User: The target is a DUF3783 domain-containing protein from Lachnospiraceae, possibly just one domain of it.

Target sequence: MGQTVLCFRLSKEKEQAVEIVCRKLGIRQRKVTGGEYNQKLGYLAGIAGFNKEPGASVKGALSGEMLVFSGIDSDGVDAFLAAYKQTGAAPIGLKAVLTPHNVFWSVEQLYQELMKEHVMFQKGF

Starting nanobody, numbered sequentially along the chain: EVQLVESGGGLVQAGESLRLSCAASGSLLIKAIVGWYRQPPGKQREGVAAINPDGKKTYAESVKGRFAISKANAKNTVYLQMNSLRPEDTAVYYCKVYKNGVTYWGQGTQVTVSS

Here is the predicted structure of the unmutated complex.
Amino acid sequence: MGQTVLCFRLSKEKEQAVEIVCRKLGIRQRKVTGGEYNQKLGYLAGIAGFNKEPGASVKGALSGEMLVFSGIDSDGVDAFLAAYKQTGAAPIGLKAVLTPHNVFWSVEQLYQELMKEHVMFQKGF
Amino acid sequence: EVQLVESGGGLVQAGESLRLSCAASGSLLIKAIVGWYRQPPGKQREGVAAINPDGKKTYAESVKGRFAISKANAKNTVYLQMNSLRPEDTAVYYCKVYKNGVTYWGQGTQVTVSS
């Protein structure tokens, strides 16, 4: 099972920090472009059984950054976050783990759900 | 690798009670916000109940006084006690954990409330 980190709309500094950490930990990094936002997350993560969706994306770009972990357990996520912090780069606010449930979601669908979660945590739900 | 597994769903009559369980792997529930969300048929997912790391519990207005969330750390499990169930509570119920800025979701369990 391959370990992958999907990067969305990261600044150059944050993208470089993720690259350093991924190289150190043996994790594959995928820099997802706006033209791919119509694709299922399982396809972008390289999970078997997912086909590329036809057509070019007509959906708007995400309004912010996001990081998605695939094939990485919670201990691995904690190790990633600790190593990322040591790079000195600013925190990435929206992060999620791919599951058998959300691998079928589009990029925009996941982003909208994480934005709901982020607002709820700020306001105590 | 990380697992959140819901159970306890099923078909019940209006006015009855049901308890949902969410079994977590590892230390996922420690220093985390844990909660329950639901997706009614044909509708968007909505929040139901949550417990903050400090133990503060929050509920959606539609379930206050009827639902109770709890966490048993020794069993690494989160519960949702659902009393006085209504047909409007029919939905897929999902366990969700927010830890270290990372969101984890369960696979969901179906709750159907018939009149």
């Amino acid at each position: 099972m391959g370990q992958t980190v999907l990067c969305f709309r990261l600044s150059k500094e944050k993208e470089q920090a993720v690259e350093i950490v991924c190289r150190k930990l043996g994790i594959r990094q995928r820099k997802v472009t706006g033209g791919e936002y119509n694709q299922k997350l399982g396809y972008l993560a390289g999970i078997a059984g997912f086909n590329k969706e036809p057509g070019a994306s007509v959906k708007g770009a995400l309004s912010g950054e996001m990081l998605v972990f695939s094939g990485i357990d919670s201990d691995g996520v904690d190790a990633f976050l600790a190593a990322y912090k040591q790079t000195g780069a600013a925190p990435i606010g929206l992060k999620a783990v791919l599951t058998p449930h959300n691998v079928f979601w589009s990029v925009e669908q996941l982003y909208q759900e994480l934005m709901k979660e982020h607002v709820m945590f700020q306001k105590g739900f | 690798e990380v697992q959140l597994v819901e159970s306890g769903g099923g078909l019940v009559q209006a006015g009855e009670s049901l308890r949902l369980s969410c079994a977590a792997s590892g230390s996922l529930l420690i220093k985390a916000i844990v909660g329950w969300y639901r997706q009614p048929p044909g509708k968007q997912r909505e929040g139901v109940a949550a417990i903050n790391p400090d133990g503060k519990k929050t509920y959606a207005e539609s379930v206050k006084g009827r639902f109770a969330i709890s966490k048993a750390n020794a069993k690494n499990t989160v519960y949702l006690q659902m009393n006085s169930l209504r047909p409007e509570d029919t939905a897929v119920y999902y366990c969700k954990v927010y830890k270290n800025g990372v969101t984890y979701w369960g696979q969901g369990t179906q709750v159907t409330v018939s009149s």

Expert: Everything said here about structures and binding comes from computational prediction, not from measurement.

User: What happens with Val102 to Ile, in the nanobody's CDR3?

Expert: Predicted binding is essentially unchanged. Valine rests against the target's Phe69, Val77, Lys95 and Ala96, a largely nonpolar patch, and the slightly longer isoleucine keeps all but Ala96. The binder's CDR1 gains contacts with target Ser74 and Asp75, but the salt bridge from binder Lys96 to target Glu117 is among the losses. These shifts may cancel, and the starting sequence remains the working design.

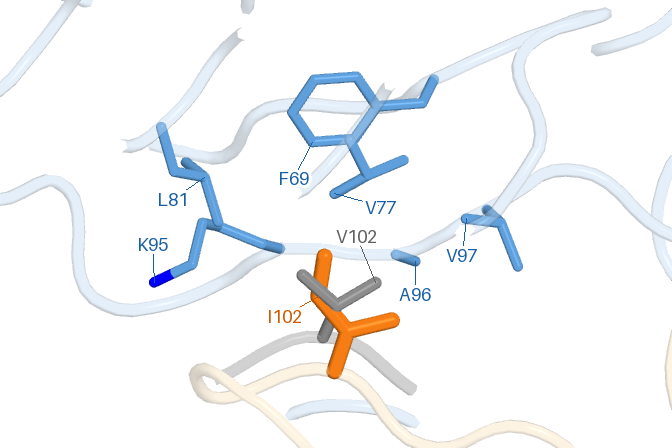
Val102 to Ile near target Phe69, Val77, Lys95 and Ala96, with the old side chain gray, the new one orange and target residues blue. In every panel, a dashed line is a polar contact in that particular model; the text goes by what most predictions agree on, which may be fewer bonds.

User: And Tyr98 to Pro, in the same loop?

Expert: Computed binding goes down sharply. The tyrosine lies against Glu117 and Phe121 on a target helix, whereas the proline variant has no reliable docked arrangement. Proline removes the aromatic ring and constrains the backbone, so it may disturb the loop's shape too. Tyr98 stays.

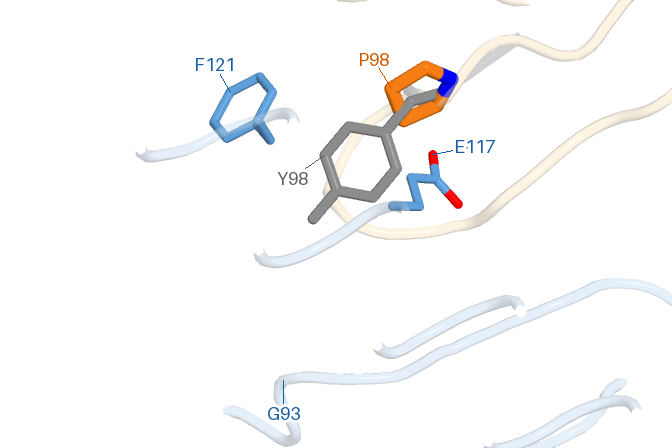
Tyr98 to Pro, with target Gly93, Glu117 and Phe121.

User: What about Tyr104 to Val, at the end of CDR3?

Expert: Predicted affinity holds about level. Tyrosine touches the target's Ser74 and Val97, while valine keeps only Val97, which binder Val2 now also meets. The binder's Glu1 is no longer close to the like-charged target Asp73, possibly offsetting the lost packing. The substitution is not carried forward.

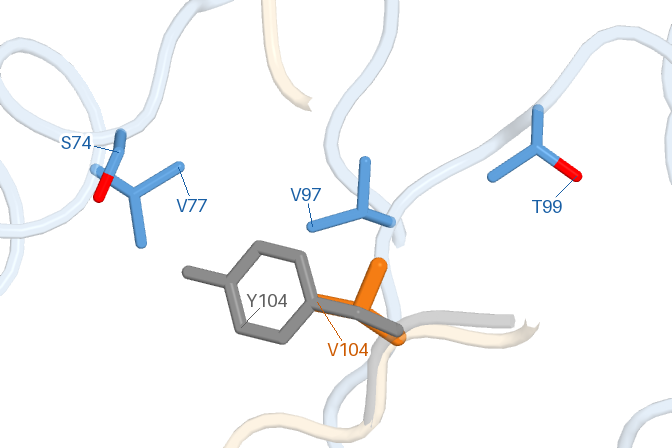
Tyr104 to Val beside target Ser74, Val77 and Val97.

User: How about Tyr104 to Phe?

Expert: Predicted binding is reduced. Phenylalanine still meets target Ser74 and Val97, and binder Trp105 even gains a hydrogen bond to target Glu117. The contacts don't explain the drop, and the missing hydroxyl is not a sufficient reason, since valine lacks it too. The working design keeps Tyr104.

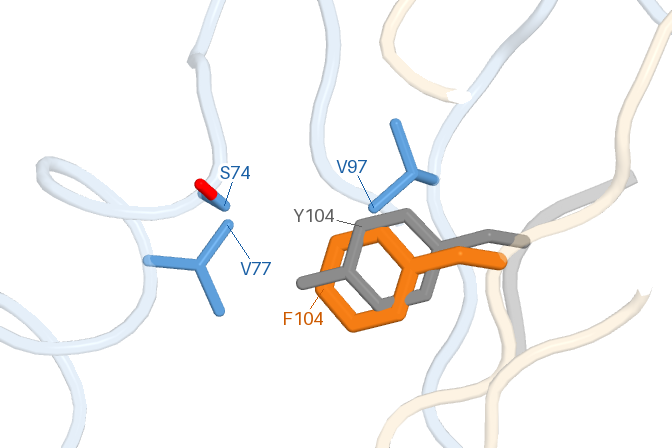
Tyr104 to Phe, with target Ser74, Val77 and Val97.

User: Suppose Ile33 to Val in CDR1 comes with Tyr98 to Ile, Gly101 to Asp and Val102 to Lys.

Expert: Predicted affinity falls steeply, and the complex cannot be modelled with confidence. Binder residues 33 and 98 both covered the target's Phe121, and both become smaller. Aspartate adds charge where glycine grazed target Gly93 and Lys95, and lysine brings a positive charge to the nonpolar patch beside that same Lys95. Any of these could hurt, and the whole set is dropped.

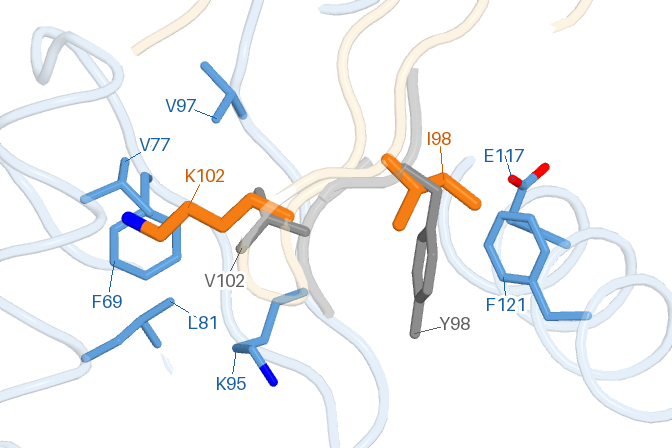
Val102 to Lys and Tyr98 to Ile, laid onto the earlier design's pose, with target Phe69, Val77, Lys95, Glu117 and Phe121.

User: What does Tyr98 to Ser do?

Expert: Computed binding goes down. Serine makes no lasting contact with the target, probably being too short to reach Glu117 and Phe121 as the ring did. A hydrogen bond appears between binder Tyr94 and target His101, but apparently does not compensate. Tyrosine is retained.

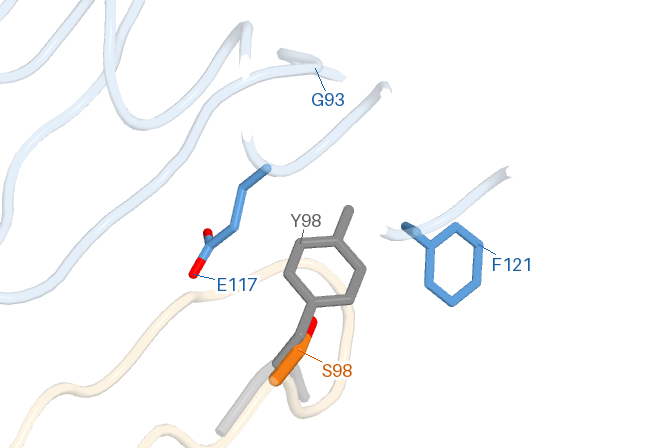
Tyr98 to Ser near target Gly93, Glu117 and Phe121.

User: Take Leu28 to Val, Ile33 to Pro, Tyr98 to His and Asn100 to Gly together.

Expert: Predicted binding is greatly reduced, with no dependable placement on the target. Leu28 only brushed target Ser74, but Ile33 and Tyr98 lay against target Phe121, and Asn100 hydrogen-bonded to target Asp78. Glycine has no side chain for that bond, and proline may distort CDR1. The individual effects can't be separated, and none is kept.

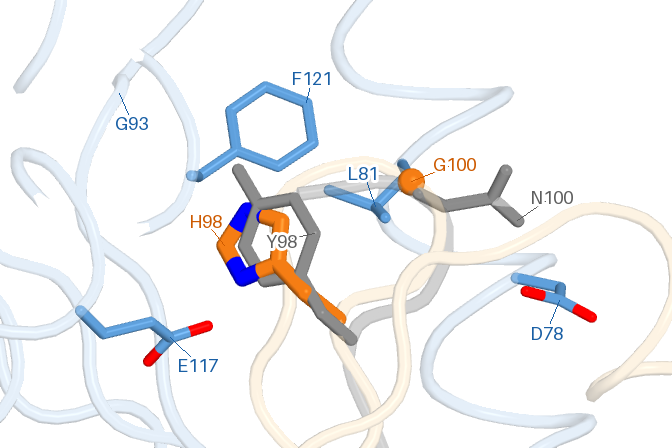
Tyr98 to His and Asn100 to Gly, with target Asp78, Leu81, Glu117 and Phe121.

User: And Leu29 to Phe, Lys31 to Asn, Tyr98 to Leu and Asn100 to Ser?

Expert: Predicted affinity falls. Binder positions 29 and 31 have no stable target contact before or after. Leu98 still reaches target Phe121 but not Glu117, and Ser100 gives up the hydrogen bond to target Asp78, only skimming Leu81 and Lys95. Binder Tyr37 picks up Glu117 and Phe121, while binder Thr58 leaves target Phe125. The lost contacts are plausible causes, though none is tested alone. The working design stays as it was.

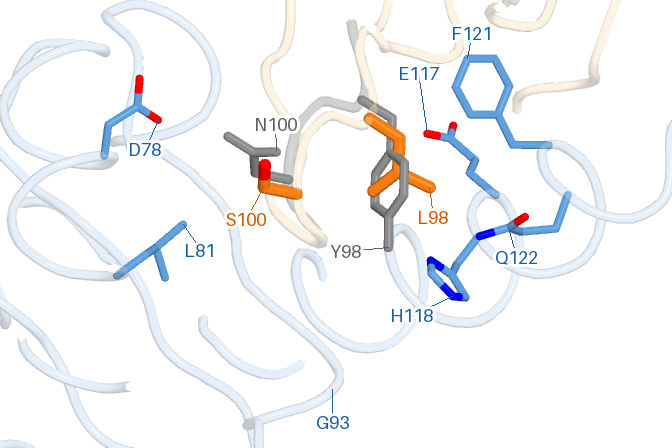
Tyr98 to Leu and Asn100 to Ser, with target Asp78, Leu81, Glu117 and Phe121.

User: What about Ala50 to Phe in CDR2, plus Asn100 to Tyr, Gly101 to Glu and Thr103 to Tyr?

Expert: Computed binding goes down, and the variant's position on the target is uncertain. Ala50 sat against target Phe125, and Asn100 bonded to target Asp78. Thr103 touched target Leu114 and formed backbone hydrogen bonds with the strand at Lys95 and Val97. Every replacement is larger, including the one at Gly101, so crowding is a reasonable guess. The set is discarded.

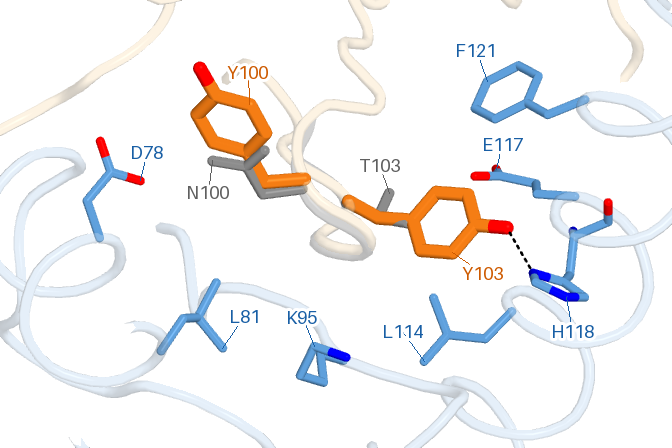
Thr103 to Tyr and Asn100 to Tyr among target Asp78, Leu81, Lys95, Leu114 and Glu117.

User: How does Thr103 to Ile fare?

Expert: There is no real change in predicted binding. The side chain now meets target Glu117 instead of Leu114, while the backbone bonds to target Lys95 and Val97 persist. That makes chemical sense, since those bonds use main-chain atoms and both residues are branched types that suit strands. The working design keeps threonine.

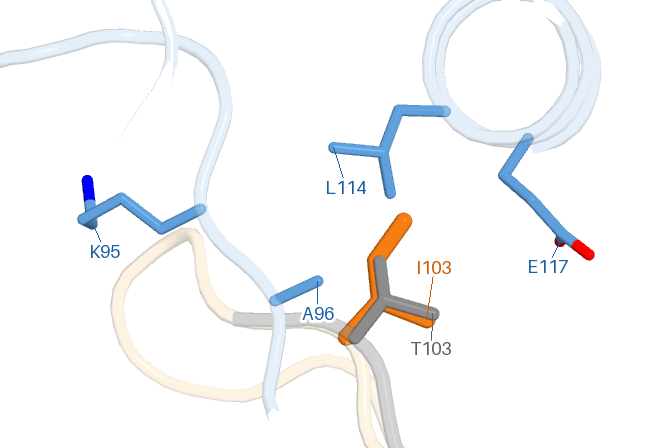
Thr103 to Ile, with target Lys95, Ala96, Leu114 and Glu117.

User: And Gly101 to Thr?

Expert: Predicted affinity stays about the same. Where glycine hardly reached target Gly93 and Lys95, threonine hydrogen-bonds to Lys95, and binder Asn100 and Gln107 gain contacts too. An exposed hydrogen bond often just replaces one with water, which may be why nothing is gained overall. Gly101 remains.

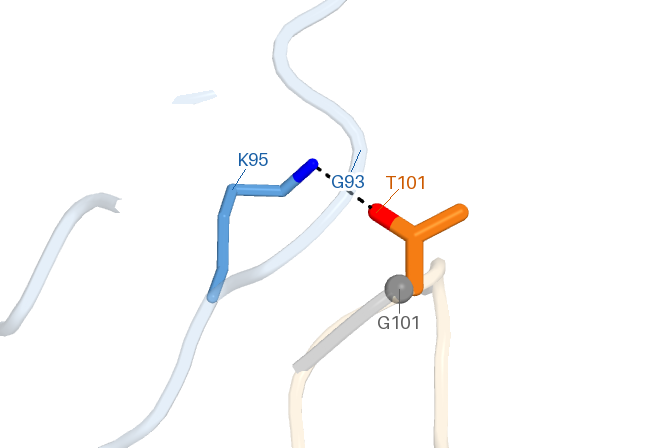
Gly101 to Thr beside target Gly93 and Lys95.

User: What happens with Ile33 to Arg?

Expert: Predicted binding is improved. Isoleucine touched only the target's Phe121, while arginine lies against Phe121 and Phe125 and hydrogen-bonds to the backbone of Gly124. Binder Tyr37 also reaches Phe125. Arginine likely suits the end of the target chain because its long side chain can lie along aromatic rings while its charged tip donates hydrogen bonds. Arg33 enters the working design.

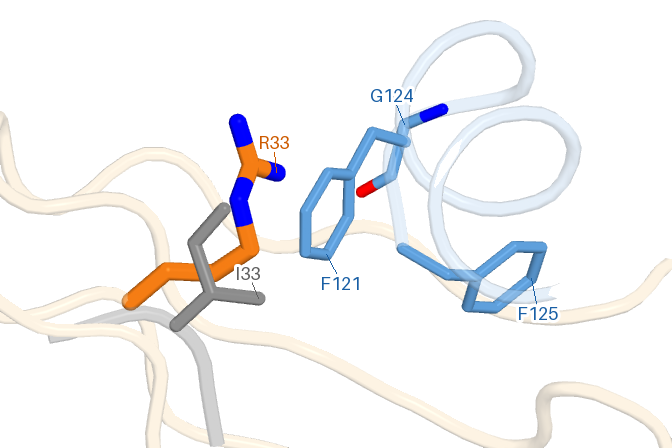
Ile33 to Arg, with target Phe121, Gly124 and Phe125.

User: What about Lys57 to Ile, in CDR2?

Expert: Computed binding goes up, although neither side chain makes sustained contact with the target. The only new contact is elsewhere, between binder Val102 and target Leu81. The effect may be indirect, and the contacts don't establish its cause. Ile57 is carried forward with Arg33.

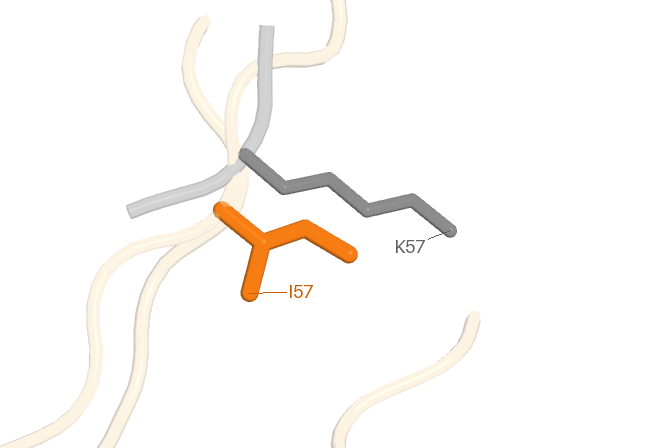
Lys57 to Ile, with no target residue close enough to be drawn.

User: What does Val102 to Ile do in this background?

Expert: Predicted affinity falls a long way. Isoleucine keeps target Phe69, Val77, Lys95 and Ala96, trading Leu81 for Val97. Binder Arg33 and Tyr37 gain hydrogen bonds to the target backbone, but binder Thr58 loses its bond to the backbone of target Gly124, and binder Val2 and Gln3 lose their packing. These exchanges don't readily explain so large a drop. The same substitution was neutral earlier, so context seems to matter. Valine stays.

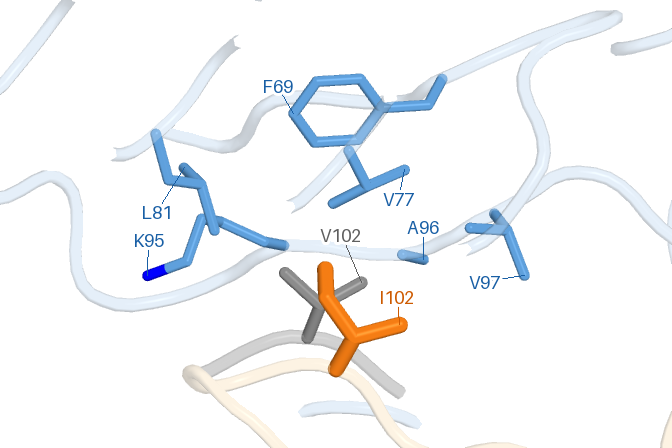
Val102 to Ile among target Phe69, Val77, Leu81, Lys95, Ala96 and Val97.

User: Consider Leu28 to Ile, Arg33 to Asp, Asn52 to Asp and Gly101 to Asn.

Expert: Computed binding goes down heavily, and no trustworthy complex emerges. Binder residues 28, 52 and 101 made only glancing contacts, but Arg33 lay against target Phe121 and Phe125. Aspartate is short, negative and poorly suited to covering rings, and another now sits at 52, near target Gly124. Losing arginine is a likely contributor, though it is not isolated here. The working design is unaltered.

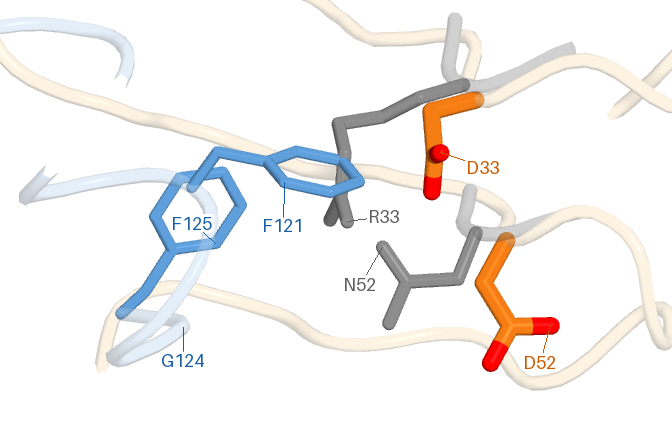
Arg33 to Asp and Asn52 to Asp, with target Phe121, Gly124 and Phe125.

User: And Arg33 to Leu alone?

Expert: Predicted binding is reduced. Leucine still touches target Phe121 and Phe125, but the hydrogen bond from binder Thr58 to the backbone of target Gly124 disappears. Arginine has now outperformed both isoleucine and leucine, suggesting that its reach or polar tip adds something beyond nonpolar contact. Arg33 is kept.

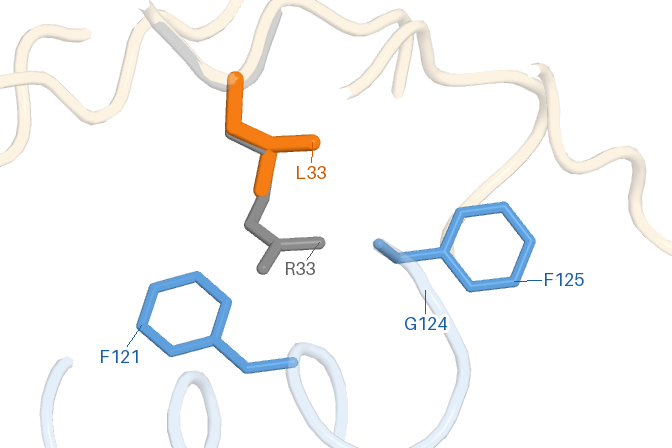
Arg33 to Leu beside target Phe121, Gly124 and Phe125.

User: What about Leu29 to Phe, Ala32 to Gly, Val102 to Ile and Thr103 to Asn?

Expert: Predicted affinity rises. Binder positions 29 and 32 have no regular target contact in either form, and Ile102 again trades target Leu81 for Val97. Asn103 keeps the contact and hydrogen bond that threonine has with target Glu117 in the working design, but loses Ala96, Leu114 and the backbone bonds to the strand. Binder Lys99 gains a salt bridge to target Asp78, and Arg33 bonds to the backbone of target Phe121.

Since Ile102 alone was strongly unfavorable in this background, its companions apparently change how it is accommodated, but none can be credited individually. All four join the working design.

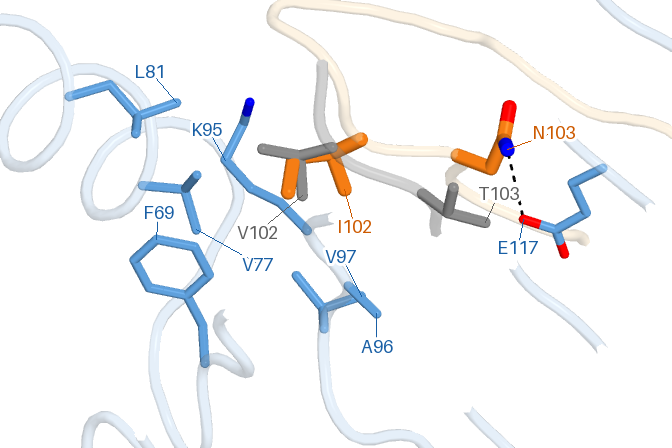
Val102 to Ile and Thr103 to Asn, with target Phe69, Val77, Lys95, Val97 and Glu117.

User: And Tyr98 to Phe?

Expert: Predicted binding is about unchanged. Either ring rests on target Phe121, suggesting that the hydroxyl matters little here. Binder Gln107 loses its hydrogen bond to target His101 at no evident cost. The working design keeps tyrosine.

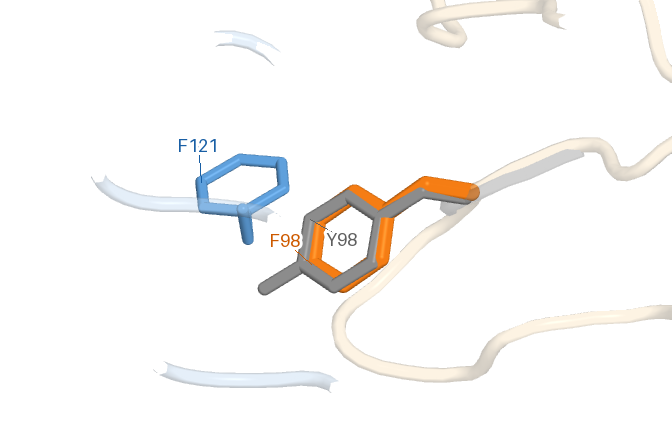
Tyr98 to Phe against target Phe121.

User: Which design comes out best, and what does this target want from a binder?

Expert: The best carries Leu29 to Phe, Ala32 to Gly, Ile33 to Arg, Lys57 to Ile, Val102 to Ile and Thr103 to Asn. Its predicted binding is greatly improved over the start, and its interface is modelled with confidence.

Final sequence: EVQLVESGGGLVQAGESLRLSCAASGSLFIKGRVGWYRQPPGKQREGVAAINPDGKITYAESVKGRFAISKANAKNTVYLQMNSLRPEDTAVYYCKVYKNGINYWGQGTQVTVSS

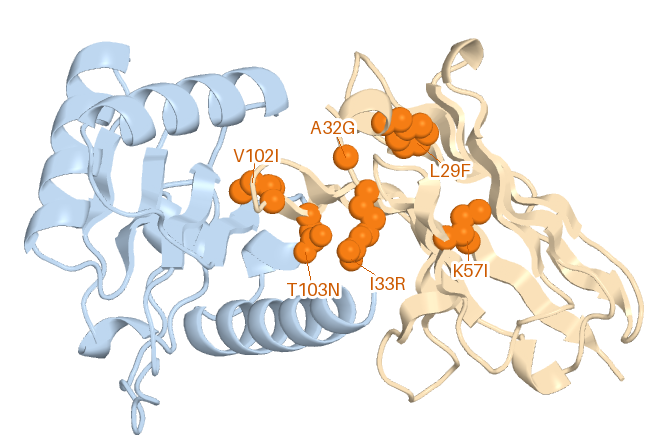
The whole final complex, with the target pale blue, the binder pale orange and side chains that differ from the start as orange spheres.

The predictions favor covering the target's Phe121 and Phe125. At binder position 33 they prefer arginine, which lies against both rings and hydrogen-bonds to the nearby backbone. At 98 they favor an aromatic ring, either tyrosine or phenylalanine. Binder Tyr37, Ala50 and Thr58 complete the packing around Phe125.

In CDR3, the favored designs place a branched nonpolar residue at 102 against target Phe69, Val77 and Ala96, with the choice of valine or isoleucine depending on the other substitutions. Tyr104 meets target Ser74 and Val97, where valine is tolerated but phenylalanine does worse. The best design also gives the target's acidic residues partners: Lys99 and Asn100 for Asp78, and Asn103 and Trp105 for Glu117. Ile57 is favored without any clear contact to explain it.

The predictions argue against proline or serine at binder position 98 and against purely aliphatic replacements for Arg33. More tentatively, because these appear only in combinations, they disfavor aspartate at 33, lysine at 102, replacing Asn100, and adding bulky rings at 50 and 103.